Reading substitutions in a minibinder against a bacterial isomerase

The target is a bacterial N-(5'-phosphoribosyl)anthranilate isomerase.

Target sequence: MGASRISTTRRRRSPRRSTSSPRSRVSPPGMFRVKICGVTRTEDAAHAVACGAEAIGINFFPGSQRFVREEEAREIVRAVAGRAEVVGVFVNAAPGKIVELCGRLGIHRVQLHGDEPPGDASRIPLWRMKAVHADRTPDLPALLAYPCEAFLFDAGGTGAYGGTGRELAWGELGGRFPGLAGRCGRGGARKPWLLAGGLTPENVERAILAARPFGVDVASGVESSPGRKDPWKVKTFIERANAGFRRVES

Starting binder sequence: MTDENIEEFQRRLREHEEKYRREGTEIEEGEAFLRWYKEVMGMSDAALERMLARLRRDPAAFFSRYYR

Structure prediction before any mutation:
């Protein structure tokens, strides 16, 4: 008789908490919590989606080990078949070229991962996520003024963030940007942010608990080699990220 | 973006990475690469200026992370 694993009914057992909570935690439309980035193969995209990835990233920067040509990207978009968001990743590409390529591929979301100034971002009439590197993060007013719908904070690779040092750095990110919607905010000035950089199935739950991001992004941490996803790592990453989010929401 | 431009970009990038690993990179070489990149890949003047500032500030960090 163990049939009641459907989460929607487990929900509102708390008598007093009735209806007020769910509506006060409105997420922006189409926002996602777990993004698998650097997908180069249709089978890897399909597997990530089947495991519950809410977004797939396709890298269009020719300098990346995960670069995907337009023809391969078309096949990946087709394989996702609308079951997850597809995010095109660009580095300093001209706004017009971004819009043209995304239009041909049916991609509606972009990640700006370079040094794109606000003026360039303003010329992209698509959903935009701006990547910010932790060691170059501008002050909060500048971040809030950037014309984008979300941020991706790259906490960096190894460097000064060894084991316990990494956990402290994640906590500092969460504390530095309280005005961003790492916790669901109601103000129009708040923007959700994803934590990225060095995440793995082994550390993602701790990272979520420490940084309290809206979502997480992973590329190499779930790969068997550059551009090739490890199916087990992808599945495990998604499961542990979701467990982390459930813990911070409880 | 043409296949030929993509291949030349990847070749020049690999050459810069190899040279940096062996002996470091002069600021001027990094700047020349970025100007070529702007011409070929269509980067805006404003984006180029921000990349040049980053390169001048920390060349080692620039070359180790730019190509992700």
């Amino acid at each position: 008789m163990g049939a009641s694993r459907i989460s929607t009914t487990r929900r509102r057992r708390s008598p007093r908490r009735s209806t007020s909570s769910p509506r006060s935690r409105v997420s922006p439309p189409g926002m996602f919590r777990v993004k698998i980035c650097g997908v180069t193969r249709t089978e890897d995209a399909a597997h990530a989606v089947a495991c519950g990835a809410e977004a797939i990233g396709i890298n269009f920067f020719p300098g990346s080990q995960r670069f995907v040509r337009e023809e391969e990207a078309r096949e990946i978009v087709r394989a996702v078949a609308g079951r997850a968001e597809v995010v095109g990743v660009f580095v300093n590409a001209a706004p017009g070229k971004i819009v043209e390529l995304c239009g041909r591929l049916g991609i509606h979301r972009v990640q700006l991962h370079g040094d794109e100034p606000p003026g360039d971002a303003s010329r992209i009439p698509l959903w935009r996520m701006k990547a910010v590197h932790a060691d170059r993060t501008p002050d909060l007013p500048a971040l809030l003024a950037y014309p984008c719908e979300a941020f991706l904070f790259d906490a960096g690779g190894t460097g000064a963030y060894g084991g316990t040092g990494r956990e402290l750095a994640w906590g500092e990110l969460g504390g530095r940007f309280p005005g961003l919607a790492g916790r669901c905010g109601r103000g129009g000035a708040r923007k959700p942010w994803l934590l990225a950089g060095g995440l793995t199935p082994e550390n993602v739950e701790r990272a979520i608990l420490a940084a309290r991001p809206f979502g997480v992004d992973v590329a190499s941490g779930v790969e068997s080699s550059p551009g090739r996803k490890d199916p087990w790592k992808v599945k495990t990453f998604i499961e542990r990220a979701n467990a982390g989010f459930r813990r911070v929401e409880s | 973006m043409t296949d030929e431009n993509i291949e030349e970009f990847q070749r020049r990038l690999r050459e810069h990475e190899e040279k940096y690993r062996r002996e470091g990179t002069e600021i001027e070489e990094g700047e020349a690469f970025l100007r070529w990149y702007k011409e070929v890949m269509g980067m805006s003047d404003a984006a180029l200026e921000r990349m040049l500032a980053r390169l001048r500030r920390d060349p080692a960090a620039f070359f180790s992370r730019y190509y992700r």

All structures and binding effects here are model predictions, so experiments could show something different.

The first step, I6F+R50Q, does essentially nothing to predicted binding relative to the parent, meaning the best design so far. In binder helix 1, F6 lies against target F67 and R69 just as isoleucine did. In helix 3, Q50 still touches target D115 but lacks the arginine's hydrogen bond to that backbone and its contact with target P117. The binder shifts, bringing its F33 and W36 onto the target's F61–G63 loop while other contacts lapse. Gains and losses may cancel, and the parent stays.

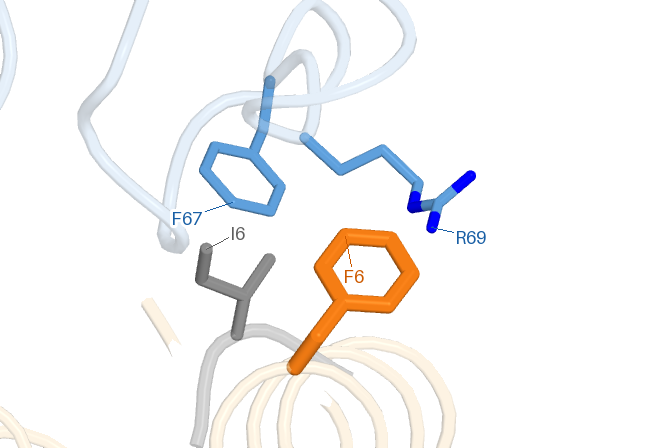
I6F beside target F67 and R69, with the old binder laid onto the new pose, the old side chain gray, the new one orange and target residues blue. These views use one predicted model apiece and draw its polar contacts as dashes; the text goes by what most predictions agree on, which may be fewer bonds.

L13F+V40L is predicted to improve binding. In helix 1, L13 reached only target G63, whereas F13 also meets target F61. Glycine leaves the backbone exposed, and a flat ring could cover it while engaging the neighboring aromatic. Position 40, in helix 2, has no lasting target contact as either residue, and binder R68 loses a backbone hydrogen bond to target S64. F13 is the likelier contributor, though the pair is not separated here. Both enter the parent.

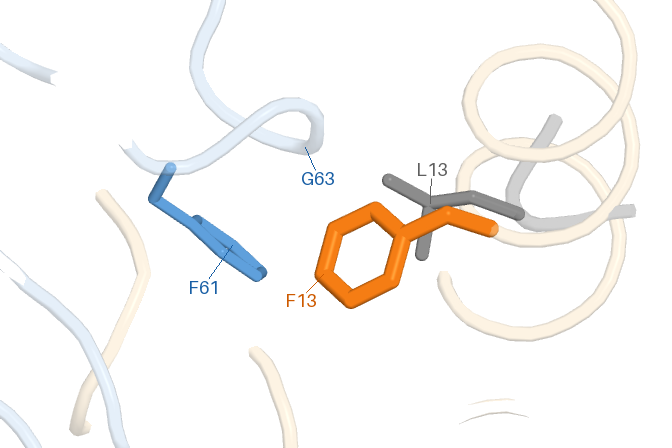
L13F with target F61 and G63.

In this model, M43N+S44Y appears to leave the binder far worse at binding. Both positions lie in the loop between helices 2 and 3, where M43 rested against target N92 and S44 formed a hydrogen bond with target D120. The variant cannot be placed reliably, so its contacts are unknown. Tyrosine may be too bulky for a site suited to serine's short hydroxyl, but N43 could share the blame. The parent is kept.

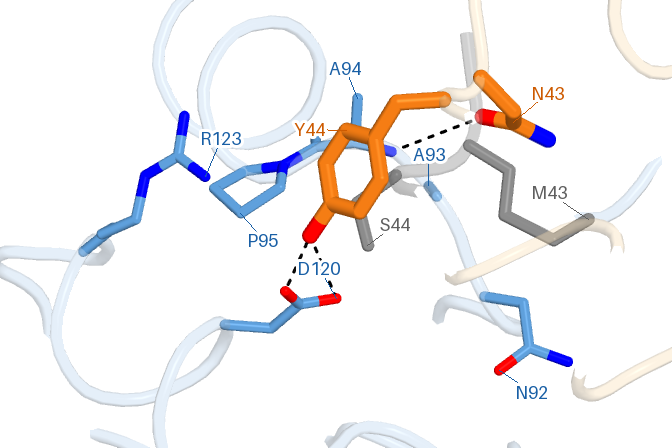
M43N+S44Y and nearby target residues, including N92 and D120.

The predicted effect of M1Y+R65N on binding is negative. The binder's first residue only grazed target P62, while R65, in helix 4, formed a salt bridge with target D135 in this parent. Asparagine is shorter and neutral, so it cannot supply that charge pairing. With no dependable pose for the variant, this remains a guess, and neither substitution is adopted.

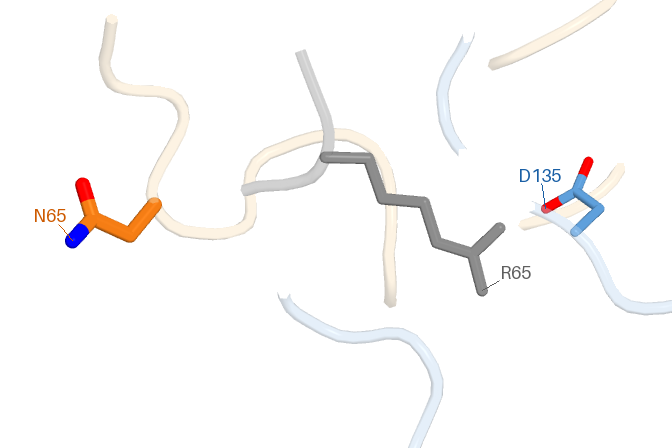
R65N near target D135, with the variant laid onto the earlier design's pose.

The prediction places A46E above the parent. This helix 3 position touches target P117 both before and after, and the only other difference is a lost hydrogen bond from binder R50 to the backbone of target D115. The contacts do not explain the gain. Glutamate near the start of a helix can stabilize it, which is one possible reason. E46 is carried forward.

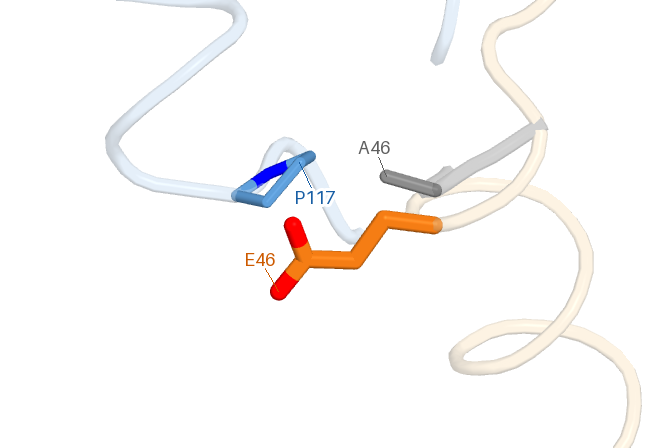
A46E against target P117.

What Y37L+A47R does to predicted binding is reduce it sharply. Y37, in helix 2, had two jobs: its ring lay against target F61, and it made a hydrogen bond to the backbone of target V91. Leucine has neither a ring nor a hydroxyl. A47, in helix 3, sat just within reach of target N92, D115, P117 and D120, where arginine may not fit. Either could account for the loss of a trustworthy pose, and both are dropped.

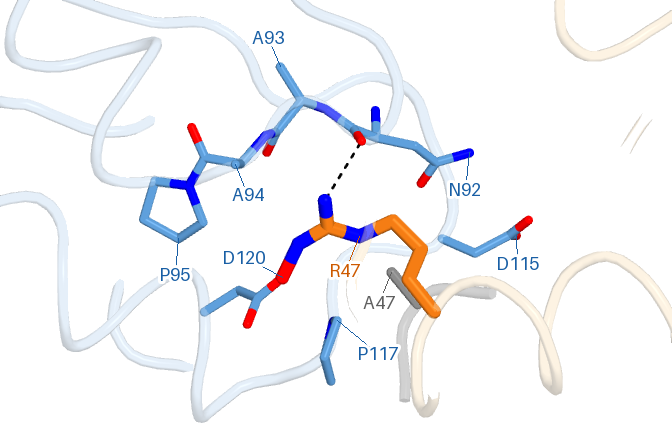
A47R and surrounding target residues, including N92, D115, P117 and D120.

F13I+R68Y is expected to impair binding. I13 keeps neither of the phenylalanine's contacts with target F61 and G63. At the binder's C terminus, Y68 retains the contact with target H113 and the backbone hydrogen bond to target S64, but loses the one to N59 and the salt bridge with D217. Both a ring contact and a charge pair disappear, so the cost cannot be assigned to one alone. The parent stands.

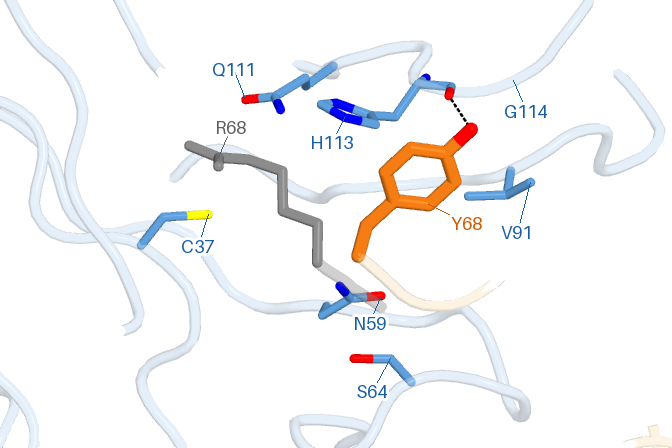
R68Y among target residues including N59, S64 and H113.

E46F appears, in this model, to make the binder much worse at binding. F46 still touches target P117, but the whole binder shifts. Binder S44 loses its hydrogen bond to target D120, R50 leaves target P117, and M51 leaves target D115. New contacts from binder M41 and Y67 evidently do not compensate. Rings often sit well against proline, but this one may be too bulky to do so without displacing its neighbors. E46 stays.

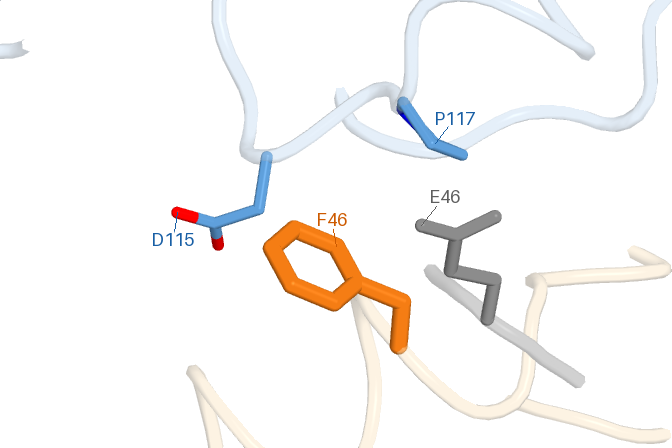
E46F with target D115 and P117.

The computed effect of D3A+R54K is strongly negative. Two salt bridges vanish: one from D3, in helix 1, to target R69, and one from R54, in helix 3, to target D115. A3 and K54 only brush those partners. Lysine preserves the charge but lacks arginine's reach and its broad hydrogen-bonding end group, so a conservative substitution need not preserve a contact. The share of each loss is unknown, and the pair is rejected.

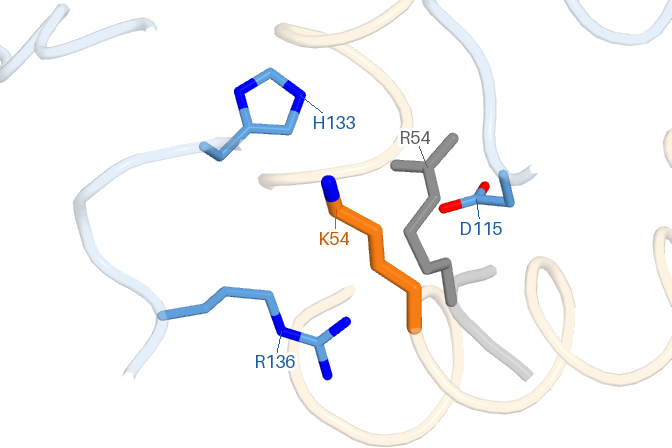
R54K near target D115, H133 and R136.

Modelling puts F13Q far below the parent. Q13 stays against target G63 and even forms a hydrogen bond to its backbone, but no longer reaches target F61. Binder Y66 also loses F61, and binder Q10 loses its close fit against target P62. This single substitution suggests that covering F61 matters more than adding a polar bond, consistent with leucine and isoleucine also failing to reach it. F13 is retained.

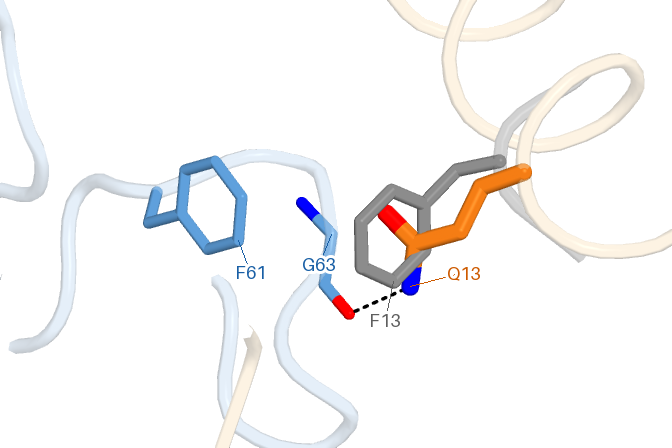
F13Q beside target F61 and G63.

What M51Y+R65H does to modelled binding is weaken it. In helix 3, flexible M51 touched both target N92 and D115, while the stiffer Y51 touches only D115. R65, which in this parent lies against target H133 and near the like charge of target R136, becomes a histidine with no persistent contact. Any relief from repulsion seems to be outweighed by lost packing at one or both sites. The parent is unchanged.

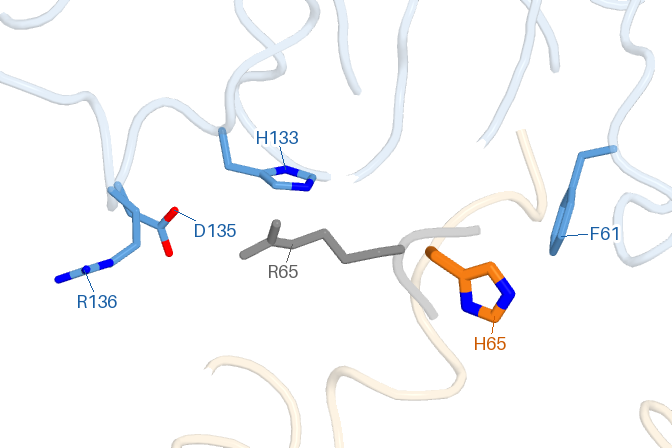
R65H near target F61, H133, D135 and R136.

M41P+S44L is predicted to impair binding severely. M41, at the end of helix 2, made only glancing contact with target A93, A94 and K97, but proline restricts the backbone and removes its amide hydrogen. Leucine cannot reproduce the hydrogen bond from S44 to target D120. No reliable pose emerges, as with the earlier replacement of S44, though each time a second substitution clouds the cause. Neither is kept.

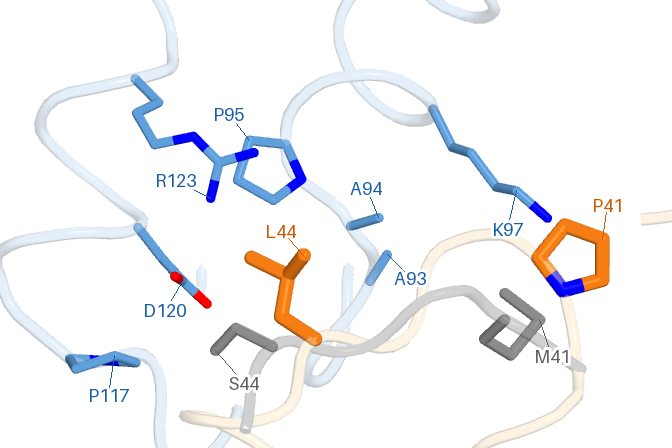
M41P+S44L near target A93, A94, K97 and D120, with the variant laid onto the earlier design's pose.

In this model, Q10K+Y67A seems to leave the binder worse at binding. K10, in helix 1, still touches target P62 but lacks the glutamine's hydrogen bond to its backbone. In the binder's tail, Y67 made a backbone hydrogen bond to target R66, whereas A67 merely skims target G63 through R66. Alanine has the same backbone atoms, so the ring may have helped position the tail. Both substitutions are set aside.

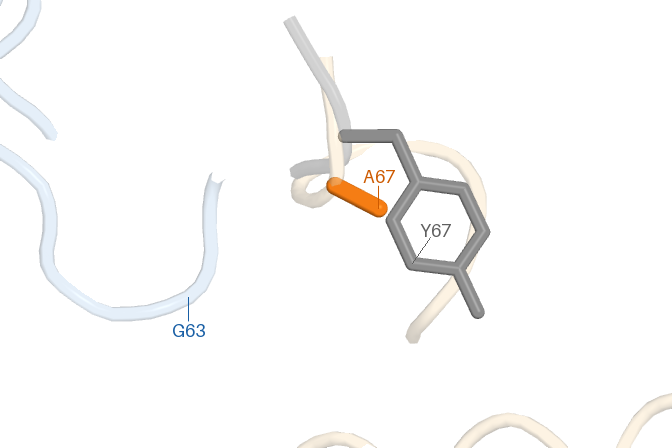
Y67A near target G63.

The expected effect of R54Y on binding is negative. Tyrosine lies against target R136 and removes the arginine's like-charge encounter with it, but gives up the salt bridge to target D115. Binder R50 trades packing against D115 for a hydrogen bond to its backbone, and binder Y66 loses target F61. As with lysine, the result suggests that the bridge is worth preserving despite the nearby positive charge. R54 remains.

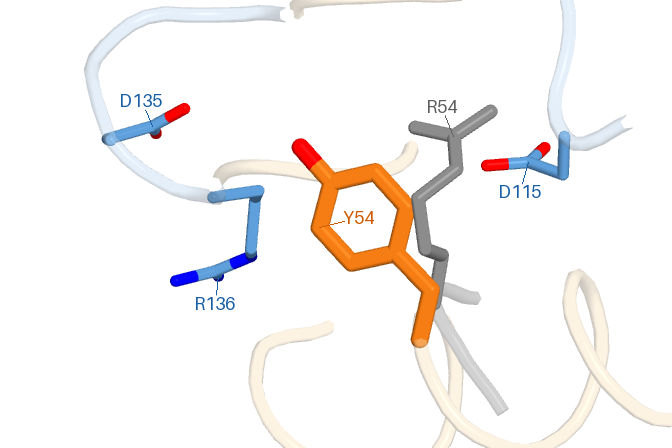
R54Y with target D115, D135 and R136.

The prediction ranks M43T+R65Y above the parent. T43 makes a hydrogen bond to the backbone of target N92, where methionine offered only packing, and nearby binder M41 gains a backbone-to-backbone hydrogen bond with target A94. Y65 keeps the contact with target H133, which histidine did not, while removing a positive charge from beside target R136. Both changes are plausible contributors, and they join the parent together.

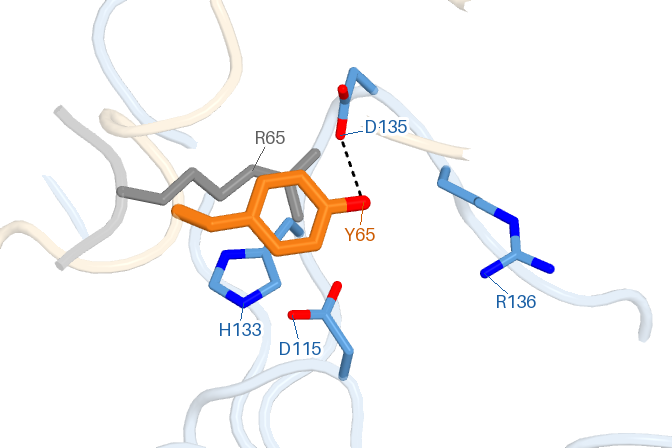
R65Y beside target D115, H133, D135 and R136.

What R22A does to computed binding is reduce it greatly. Position 22 lies in the loop after helix 1 and has no sustained target contact as arginine or alanine, so the interface offers no explanation. The arginine may support the binder's own fold. It is kept.

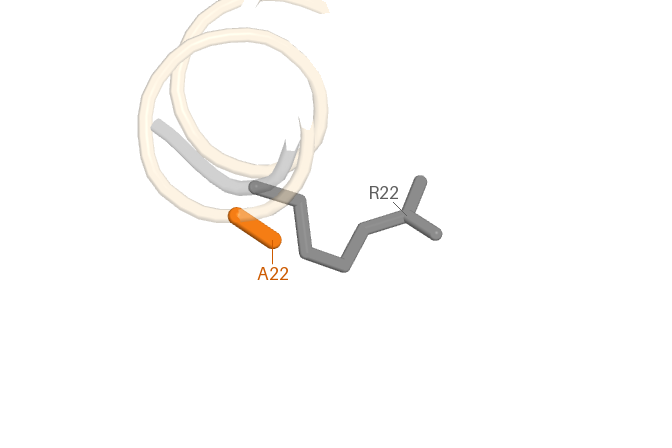
R22A, with no target residue close enough to be drawn.

H16L+R57E is expected to strengthen binding. In helix 3, R57 faced the like charge of target R136, and E57 turns that encounter into a salt bridge. Position 16, in helix 1, stays off the target, and binder M51 loses its contact with target D115. The charge reversal is the natural explanation, although L16 could help within the binder. Both are carried forward.

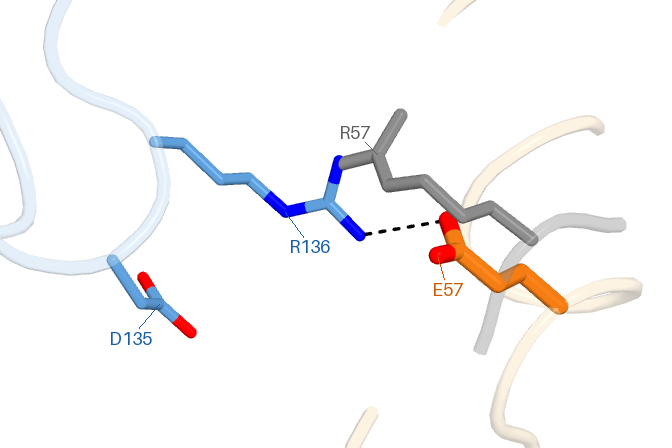
R57E near target D135 and R136.

In this model, Q10I+R50Y appears to leave the binder poorer at binding. I10 touches target P62 and F67 but cannot make the glutamine's hydrogen bond to the P62 backbone. Y50 still meets target D115, yet loses the bond to its backbone and the contact with target P117. Binder A47 gains target N92, but binder F9 leaves target G63, and binder R54 and Y65 lose packing against target R136. Q50 dropped the same two contacts without a net cost alongside I6F, so the cause may lie with I10 or with tyrosine's bulk. The parent is kept.

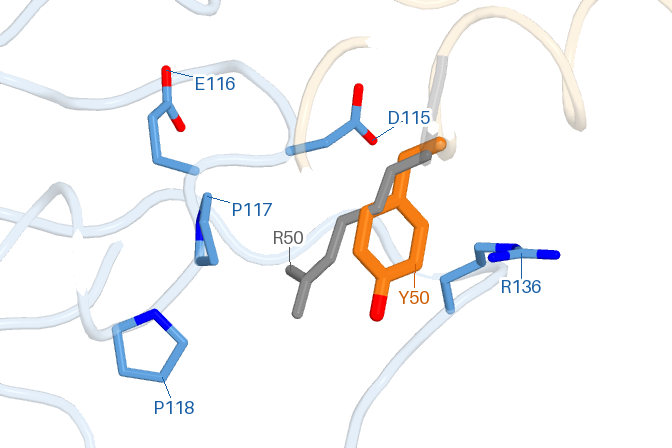
R50Y with target residues including D115, P117 and R136.

The best design overall carries L13F+H16L+V40L+M43T+A46E+R57E+R65Y. It is predicted to bind far better than the starting design, with a confidently modelled interface.

Final binder sequence: MTDENIEEFQRRFRELEEKYRREGTEIEEGEAFLRWYKELMGTSDEALERMLARLREDPAAFFSYYYR

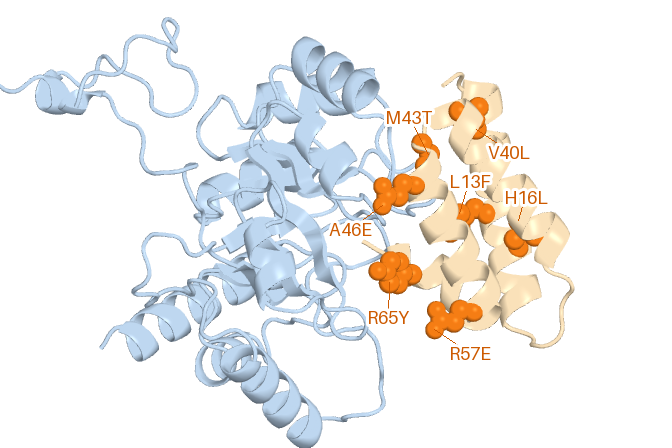
The final complex, with the target pale blue, the binder pale orange and side chains that differ from the start shown as orange spheres.

The predictions favor a binder that surrounds target F61 with aromatic side chains, at binder positions 9, 13, 37 and 66. The evidence is clearest for F13, which a polar amide does not replace. Around this cluster, they favor keeping the hydrogen bonds from binder Q10 and Y37 to the target backbone at P62 and V91. Along target N92 to A94 and D120, they favor small hydroxyl residues at binder 43 and 44 and an unrestricted backbone at 41, although these preferences come from paired substitutions. Beside target P117, binder 46 does best as glutamate.

The predictions also favor matching charges partner by partner: binder D3 to target R69, R54 to D115, E57 to R136, and R68 to D154 and D217, with a neutral tyrosine at binder 65 against target H133 and R136. They argue against bulky residues at binder 44, 46 and perhaps 47, and against giving up the salt bridge at 54. They also favor keeping binder R22, even though it makes no steady contact with the target.